# A nanobody at the strands and helices of a bacterial ABM domain

The surface this nanobody covered, on a bacterial ABM domain-containing protein, ran from the target's strands to the neighbouring helices, with a hydrophobic pocket between them and charged side chains nearby.

Target sequence: MIERHVTFNVIPGKEKDFETLFKEEYSIAMSRQPGFGSVTLLKEHEKEAVYQMVIRFQSLETAAAWRDPADQKALSPKIKALYKESTVQVYEVITQKIAS

Starting nanobody: QVQLQESGGGLVQPGGSLRLSCAASGSISRNNLMGWYRQTPGNQRELVATILIGGSAEYADSLKGRFTISRENAENTVYLQMNSLKPEDTAIYYCKYVKFRSFDEDIEYWGQGTQVTVSS

The predicted pose of the binder on its target:
């Protein structure tokens, strides 16, 4: 399993818009894609307007294919209007333990 | 900009082996994926194998066990070891480099391809 971590510096004053767009549109569009595992949006607790989107995919190929769907192309401009910059890191999932 | 130089293709008999190499140069990022694709006339490029900088690899199901991808990070080079070659493996093999950059702006680079021909 692969995780894509995207850090966003959201435009001050647009935090609620960013959270709403993610919750109501973007995460739903992502959940429709083959190979989607999960998505989580995190807010940095000590910094204003810093968010991280954590996306889990079943494979490298499905992670690469996600960028092509029409839903993603339609939503990208809306999201880009709400942040100043973003960075990406890609991780292999080595281990995970979930509470039983 | 990233430049990809492929080598190691050629003519080989059925059952033989070849080792492809692809060296990446230019503005290399640590946050990348490298891989091999192949294409026959009249068809789209198909996945052969991909590998992350940490060594995690994926293969097309039909090629698993015959082909092995590896990489040497100090030289930004990826290799494809192809064993037990069959005539249906005849194709142009392309190196791919993906630079992970930002939310929606990953950049793909492709090599020019190297011909592999499996025939007697």
């Amino acid at each position: 399993m692969i995780e894509r971590h995207v850090t966003f510096n959201v435009i001050p004053g647009k935090e609620k818009d960013f959270e709403t767009l993610f919750k109501e549109e973007y995460s739903i569009a992502m959940s429709r894609q083959p190979g989607f595992g999960s998505v989580t949006l995190l807010k940095e607790h000590e910094k204003e307007a810093v968010y991280q989107m954590v996306i889990r995919f079943q494979s490298l190929e499905t992670a690469a294919a996600w960028r092509d769907p029409a839903d993603q192309k339609a939503l990208s401009p809306k999201i880009k209007a709400l942040y100043k910059e973003s960075t990406v890191q890609v991780y292999e999932v080595i281990t995970q333990k979930i509470a039983s | 900009q990233v430049q990809l130089q492929e080598s190691g293709g050629g003519l080989v008999q059925p059952g033989g082996s070849l080792r492809l190499s692809c060296a990446a140069s230019g503005s290399i990022s640590r946050n990348n994926l490298m891989g091999w694709y192949r294409q026959t006339p009249g068809n789209q490029r198909e996945l052969v194998a991909t590998i992350l900088i940490g060594g995690s690899a994926e293969y097309a199901d039909s090629l698993k066990g015959r082909f092995t991808i590896s990489r040497e990070n100090a030289e930004n080079t990826v290799y494809l070891q192809m064993n037990s070659l069959k005539p249906e493996d005849t194709a142009i093999y392309y190196c791919k480099y993906v630079k992970f950059r930002s939310f929606d702006e990953d950049i793909e680079y492709w090599g020019q391809g190297t011909q592999v021909t499996v025939s007697s």

Every structure and outcome here was predicted by computer, and none was measured. Numbering is sequential along each chain, with no antibody scheme applied. Each trial mutated the best nanobody so far, called the parent sequence.

## The CDR3 loop

Trial 1, S102D, was predicted to perform on par with the parent sequence. Like the serine before it, this CDR3 aspartate made a backbone hydrogen bond to the target's Arg4. It added bonds to the target's Tyr83 and Ser86, but these brought no net benefit, and serine stayed.

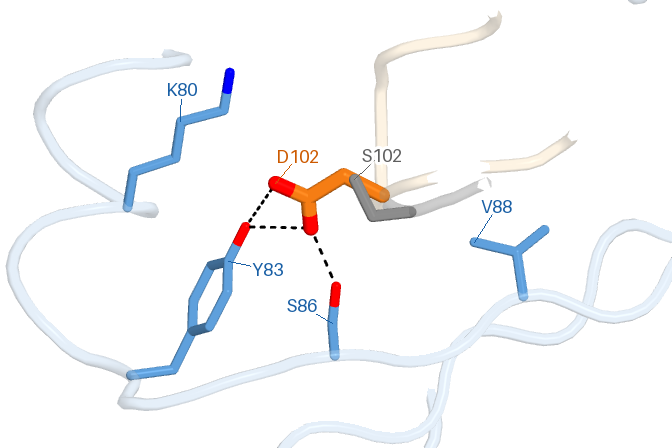
S102D near the target's Tyr83 and Ser86, with the old side chain gray, the new one orange and target residues blue. Dashes in these pictures mark polar contacts in a single prediction; the text follows the consensus of the predictions, so the two can differ.

With D106L in trial 2, the modelled complex seemed more loosely bound. Asp106 had formed a salt bridge with the target's Arg4, which uncharged leucine cannot do. The variant had no reliable pose.

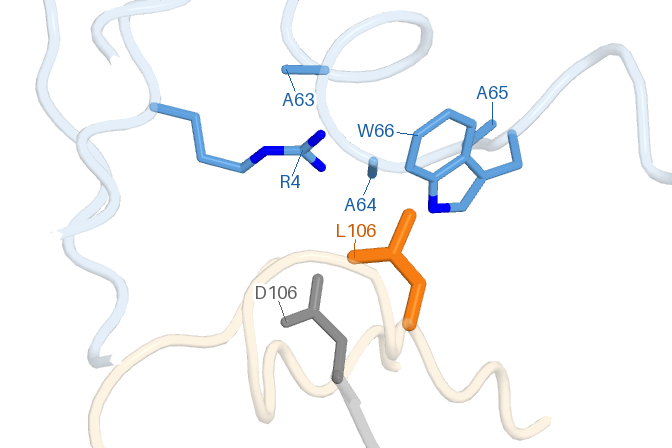
D106L with the target's Arg4, Ala65 and Trp66.

Under D106G, trial 3, predicted affinity went down. Glycine removed Arg4's acidic partner without adding bulk, and the pose was again uncertain, suggesting that the lost salt bridge mattered more than crowding.

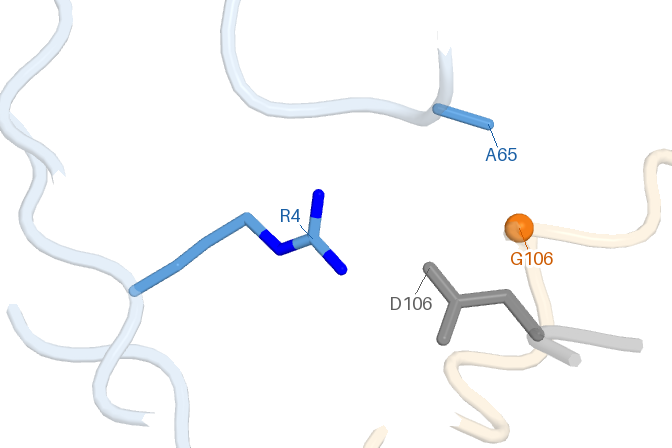
D106G with the target's Arg4 and Ala65.

After F103W in trial 4, predicted binding was tentatively unchanged. Phe103 had filled the target's pocket of Val6, Phe8, Tyr26, Met53, Ile79 and Tyr83. Tryptophan kept most of this packing, exchanged Met53 for Trp66 and Ser76, and bonded to Tyr83 in place of the earlier backbone hydrogen bonds. The pocket apparently tolerated a larger ring without rewarding it, so phenylalanine remained.

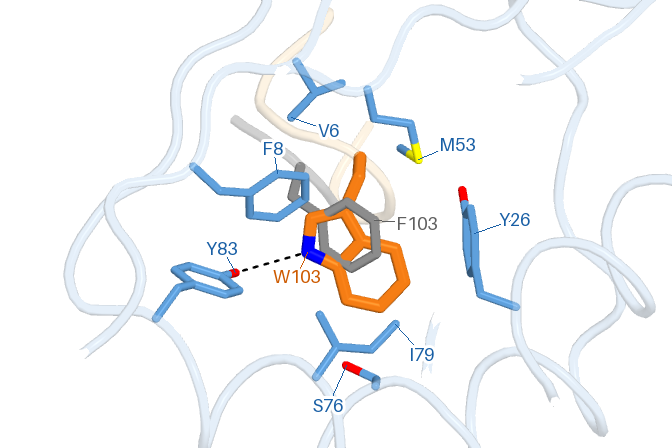
F103W among the target's Phe8, Tyr26, Ile79 and Tyr83.

Trial 5, D106W, was predicted to perform worse than the parent sequence. A large aromatic ring was evidently no substitute for the charge facing the target's Arg4, and the nanobody could not be placed with confidence.

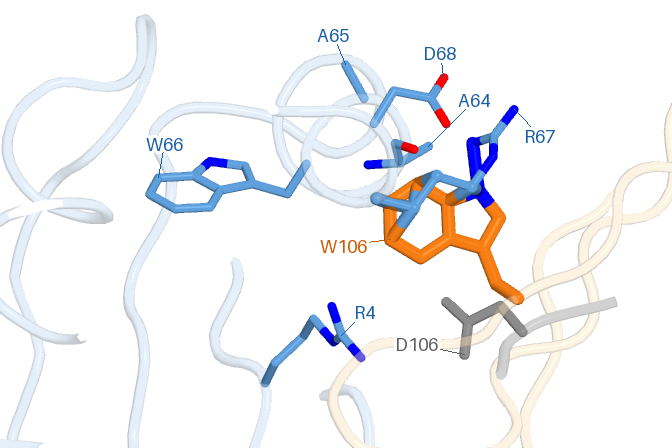
D106W with the target's Arg4, Trp66 and Arg67.

## The CDR2 turn

With S56G in trial 6, the modelled complex seemed more tightly bound. Ser56 had rested against the target's Glu92 and made a backbone hydrogen bond to it. Glycine only grazed that residue, while the binder's framework Leu47 gained contact with the target's Glu61. These contacts did not clearly explain the gain. S56G entered the parent sequence.

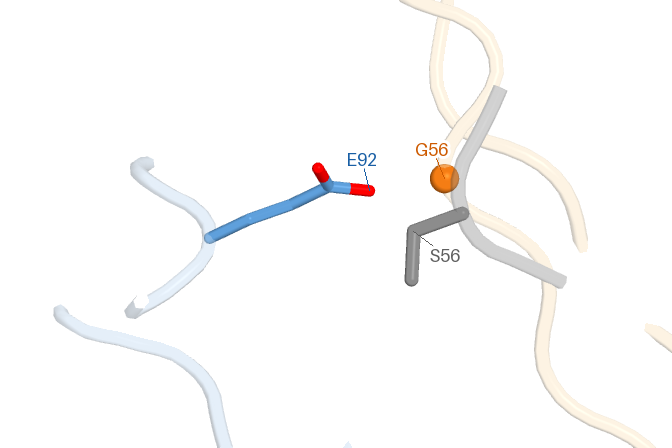
S56G beside the target's Glu92.

Under G55H, trial 7, predicted affinity went down. Gly55 had made no consistent contact, whereas histidine lay against the target's Glu92, and the binder's Leu52 reached the target's Val90. The loop may have needed glycine's backbone freedom more than this extra packing.

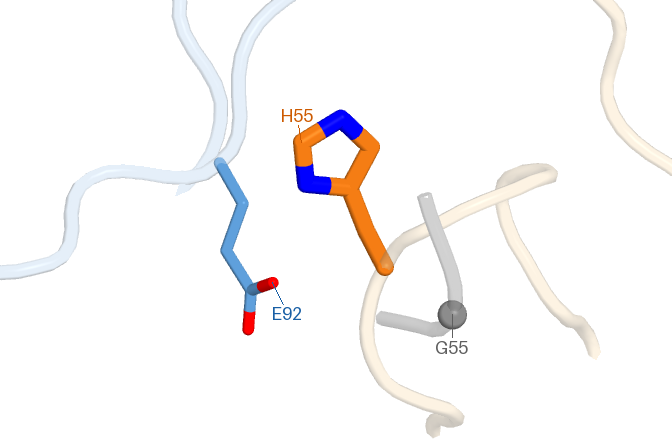
G55H beside the target's Glu92.

## CDR3 between helix and strand

After E105Y in trial 8, predicted binding was tentatively reduced. Glu105 had formed a salt bridge with Lys80 on a target helix. Tyrosine instead leaned on the target's Arg67 and hydrogen-bonded to its Asp68, while the backbone bond from the binder's Ser102 to Arg4 disappeared. The new contacts apparently did not repay these losses.

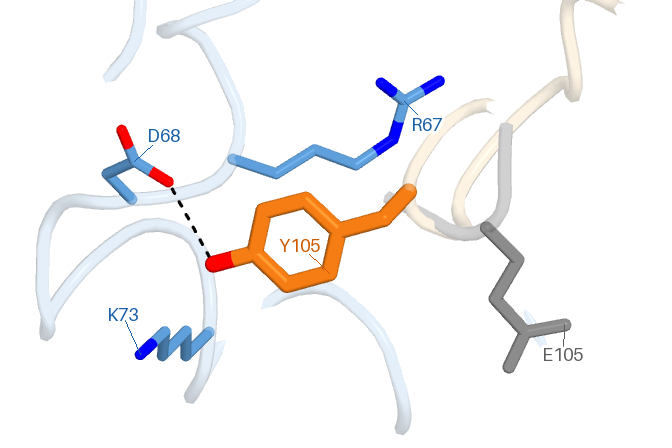
E105Y near the target's Arg67, Asp68 and Lys73, with the old binder laid onto the new pose.

Trial 9, S102G, was predicted to perform better than the parent sequence. The backbone hydrogen bond to the target's Arg4 survived and nothing new appeared, so the contacts offered no explanation. Glycine may have let the loop settle more easily against the strands. It was carried forward alongside Gly56.

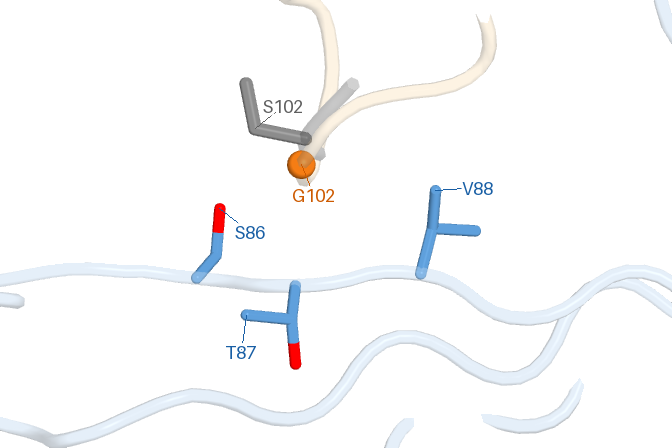
S102G beside the target's Ser86, Thr87 and Val88.

With G102P in trial 10, the modelled complex seemed much more loosely bound. Proline touched the target's Val6, Ser86, Thr87 and Val88, but the backbone bond to Arg4 vanished, as did the one from the binder's Phe103 to the target's Ser86. Its rigid ring probably forced the loop out of its bonding geometry.

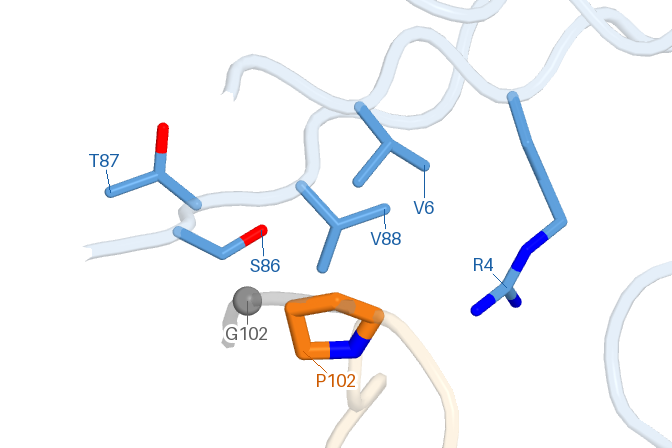
G102P with the target's Arg4, Val6, Ser86, Thr87 and Val88.

Under F100R, trial 11, predicted affinity dropped sharply. The CDR3 residue Phe100 had packed against the target's Val90. Arginine still reached that valine, but it brought a positive charge close to the target's Arg4, and repulsion likely added to the cost of losing the ring.

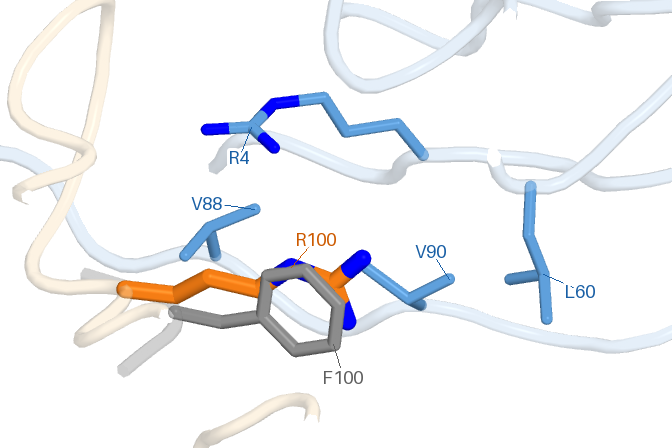
F100R with the target's Arg4, Val88 and Val90.

## Packing in CDR2 and CDR3

After G56Y in trial 12, predicted binding was tentatively improved. In the current parent's model, Gly56 offered just a backbone bond to the target's Glu92. Tyrosine replaced this with packing across the target's Ile2, Leu60 and Glu92, plausibly covering hydrophobic surface that neither serine nor glycine could reach. Tyr56 joined Gly102 in the parent sequence.

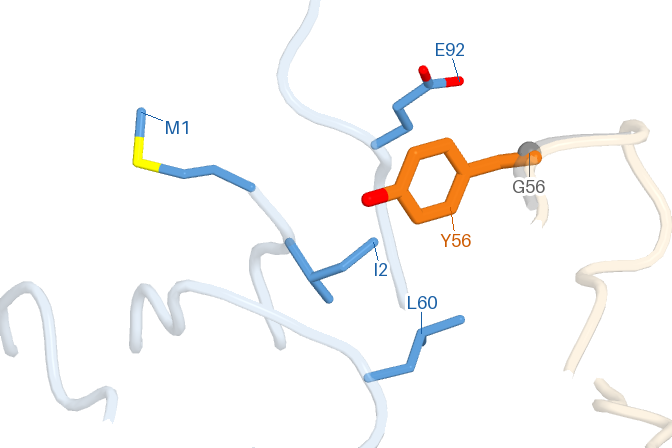
G56Y with the target's Ile2, Leu60 and Glu92.

Trial 13, F100V, was predicted to perform worse than the parent sequence. Valine was hydrophobic but seemingly too short, only brushing the target's Val90, Val88 and Arg4. The binder's Gly102 also lost its bond to Arg4, and its Asp104 lost a salt bridge to the target's Lys80 while picking up Gln72. The phenyl ring may therefore have helped position the whole loop.

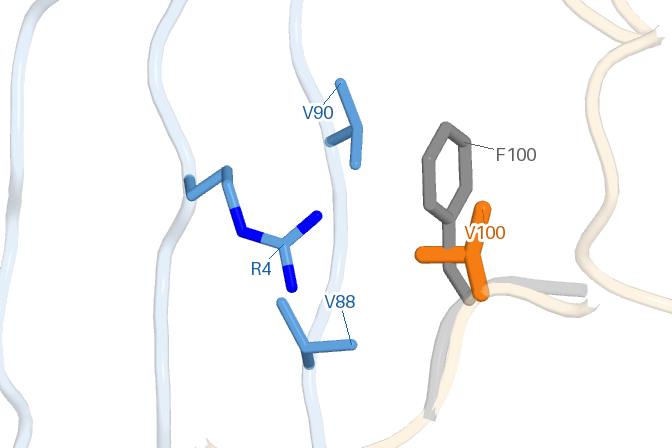
F100V with the target's Arg4, Val88 and Val90.

With F103T in trial 14, the modelled complex seemed far more loosely bound. Threonine still touched the target's Phe8 and Ile79 and hydrogen-bonded to Tyr83, but it lost Tyr26, Met53, Trp66 and the backbone bond to Ser86. Given that tryptophan had been tolerated, the pocket appeared to need a large hydrophobic occupant.

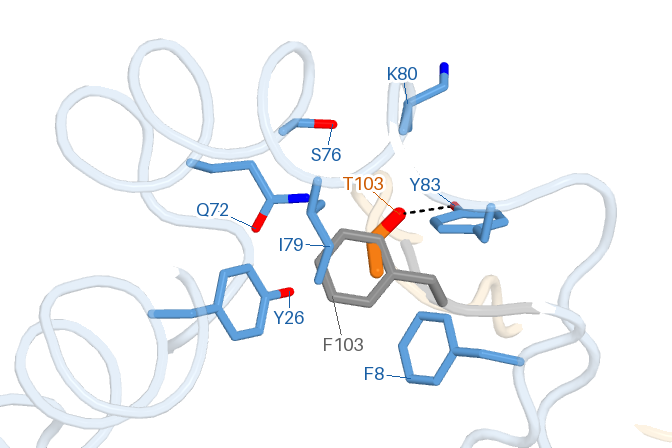
F103T among the target's Phe8, Tyr26, Ile79 and Tyr83.

## Polar contacts across the loops

Under N31Y, trial 15, predicted affinity went down. In CDR1, Asn31 had hydrogen-bonded to the backbone of the target's Val88. Tyrosine gave this up to lie against the target's Gln89, suggesting that a compact polar group suited the strand better.

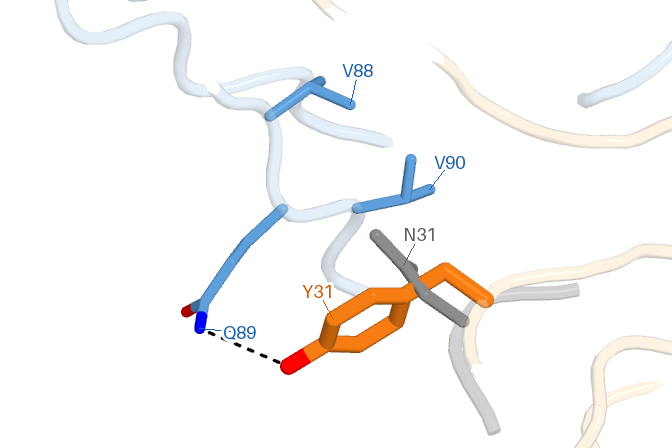
N31Y beside the target's Val88, Gln89 and Val90.

After R101K in trial 16, predicted binding was tentatively unchanged. Arg101, in CDR3, had only skimmed the target's Arg4 and Val88, and lysine skimmed Val88 alone. Keeping the charge at such a lightly engaged position seemed to change little, and arginine was retained.

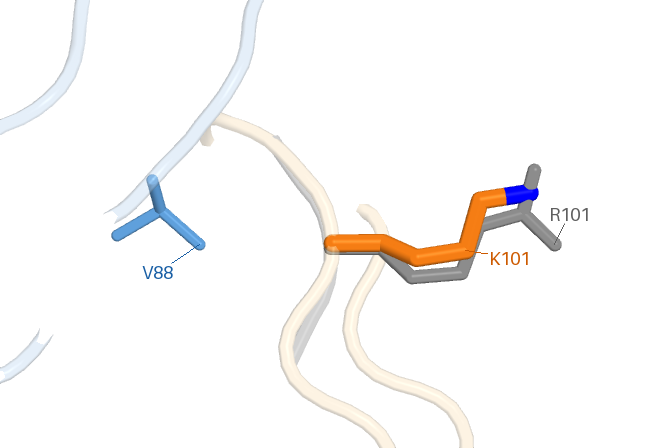
R101K beside the target's Val88.

Trial 17, E58D, was predicted to perform worse than the parent sequence. Both CDR2 acids packed against the target's Ser59 and Leu60 and hydrogen-bonded to the Leu60 backbone, so the contacts did not account for the decline. The shorter aspartate may have made the same bond with poorer geometry.

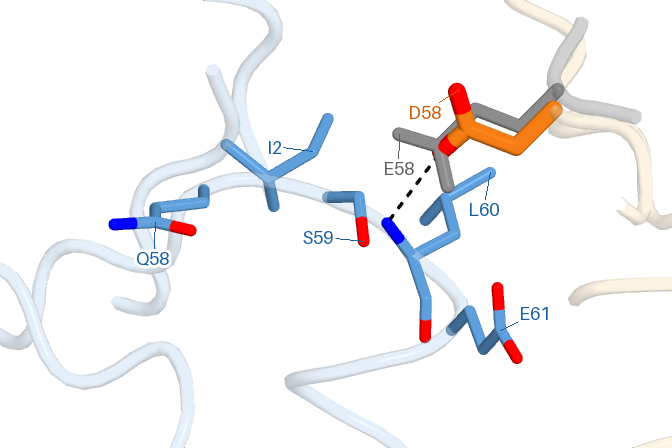
E58D with the target's Ser59, Leu60 and Glu61.

With D106E in trial 18, the modelled complex seemed much more loosely bound. Glutamate kept the salt bridge to the target's Arg4 and added one to Arg67, yet the binder's Gly102 lost its backbone bond to Arg4. The longer side chain may have disturbed that arrangement, implying that position 106 needed aspartate's length as well as its charge.

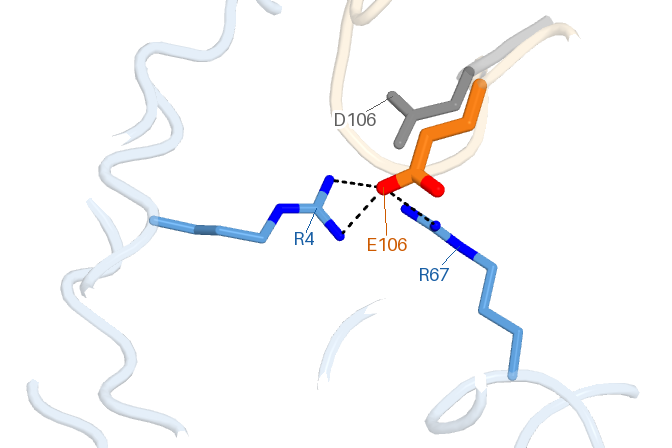
D106E with the target's Arg4 and Arg67.

Under G102P in trial 19, now alongside Tyr56, predicted affinity fell steeply. Proline again lay against the target's Ser86, Thr87 and Val88 and lost the bond to Arg4, although the binder's Arg101 formed one instead. The bonds from the binder's Phe103 to Ser86 and from its Asn31 to Val88 also broke, pointing once more to a distorted loop.

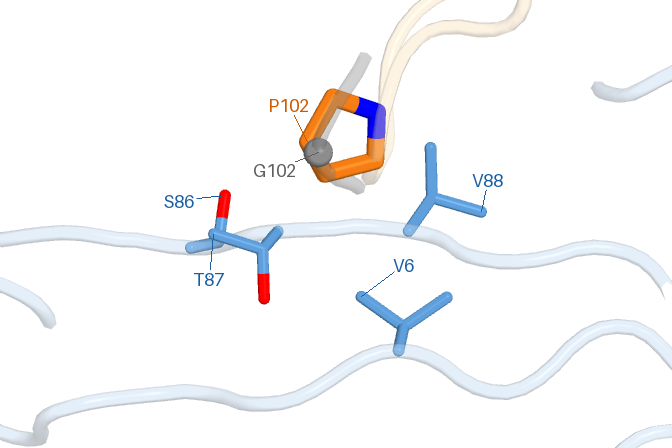
G102P with the target's Val6, Ser86, Thr87 and Val88.

## The whole interface

The best design came from trial 12 and carried S56Y + S102G. It was predicted to bind far better than the starting nanobody, with a confidently modelled interface.

Final nanobody: QVQLQESGGGLVQPGGSLRLSCAASGSISRNNLMGWYRQTPGNQRELVATILIGGYAEYADSLKGRFTISRENAENTVYLQMNSLKPEDTAIYYCKYVKFRGFDEDIEYWGQGTQVTVSS

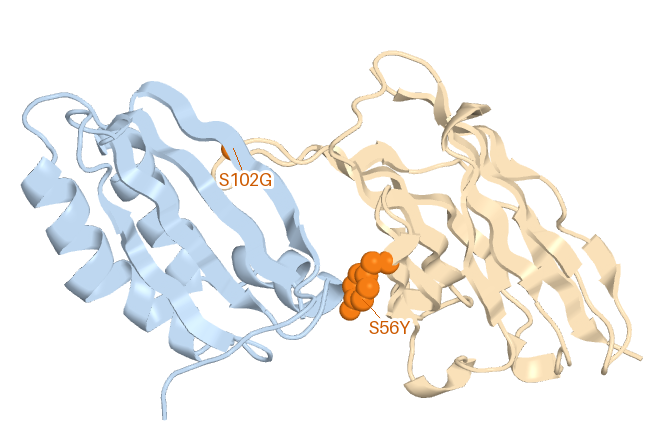
The final complex, with the target pale blue, the binder pale orange and the side chains that differ from the start as orange spheres.

The predictions favored aromatic side chains at three binder positions: phenylalanine or tryptophan at 103 in the pocket around the target's Phe8, Tyr26 and Ile79, phenylalanine at 100 against Val90, and tyrosine at 56 across Ile2, Leu60 and Glu92. They also favored glycine at 55 and 102, with the latter's backbone bonded to the target's Arg4.

Polar contacts were favored at a particular reach: the binder's Asp106 to Arg4, its Glu58 to the Leu60 backbone and its Asn31 to the Val88 backbone. Glutamate was preferred over tyrosine at 105, although in the final model it was the binder's Asp104 that paired with the target's Lys80.

The predictions argued against proline at 102, small side chains at 100 or 103, a positive charge at 100 beside the target's Arg4, and every replacement tried for Asp106. Added contacts generally failed to help when they came at the cost of CDR3's backbone bond to Arg4.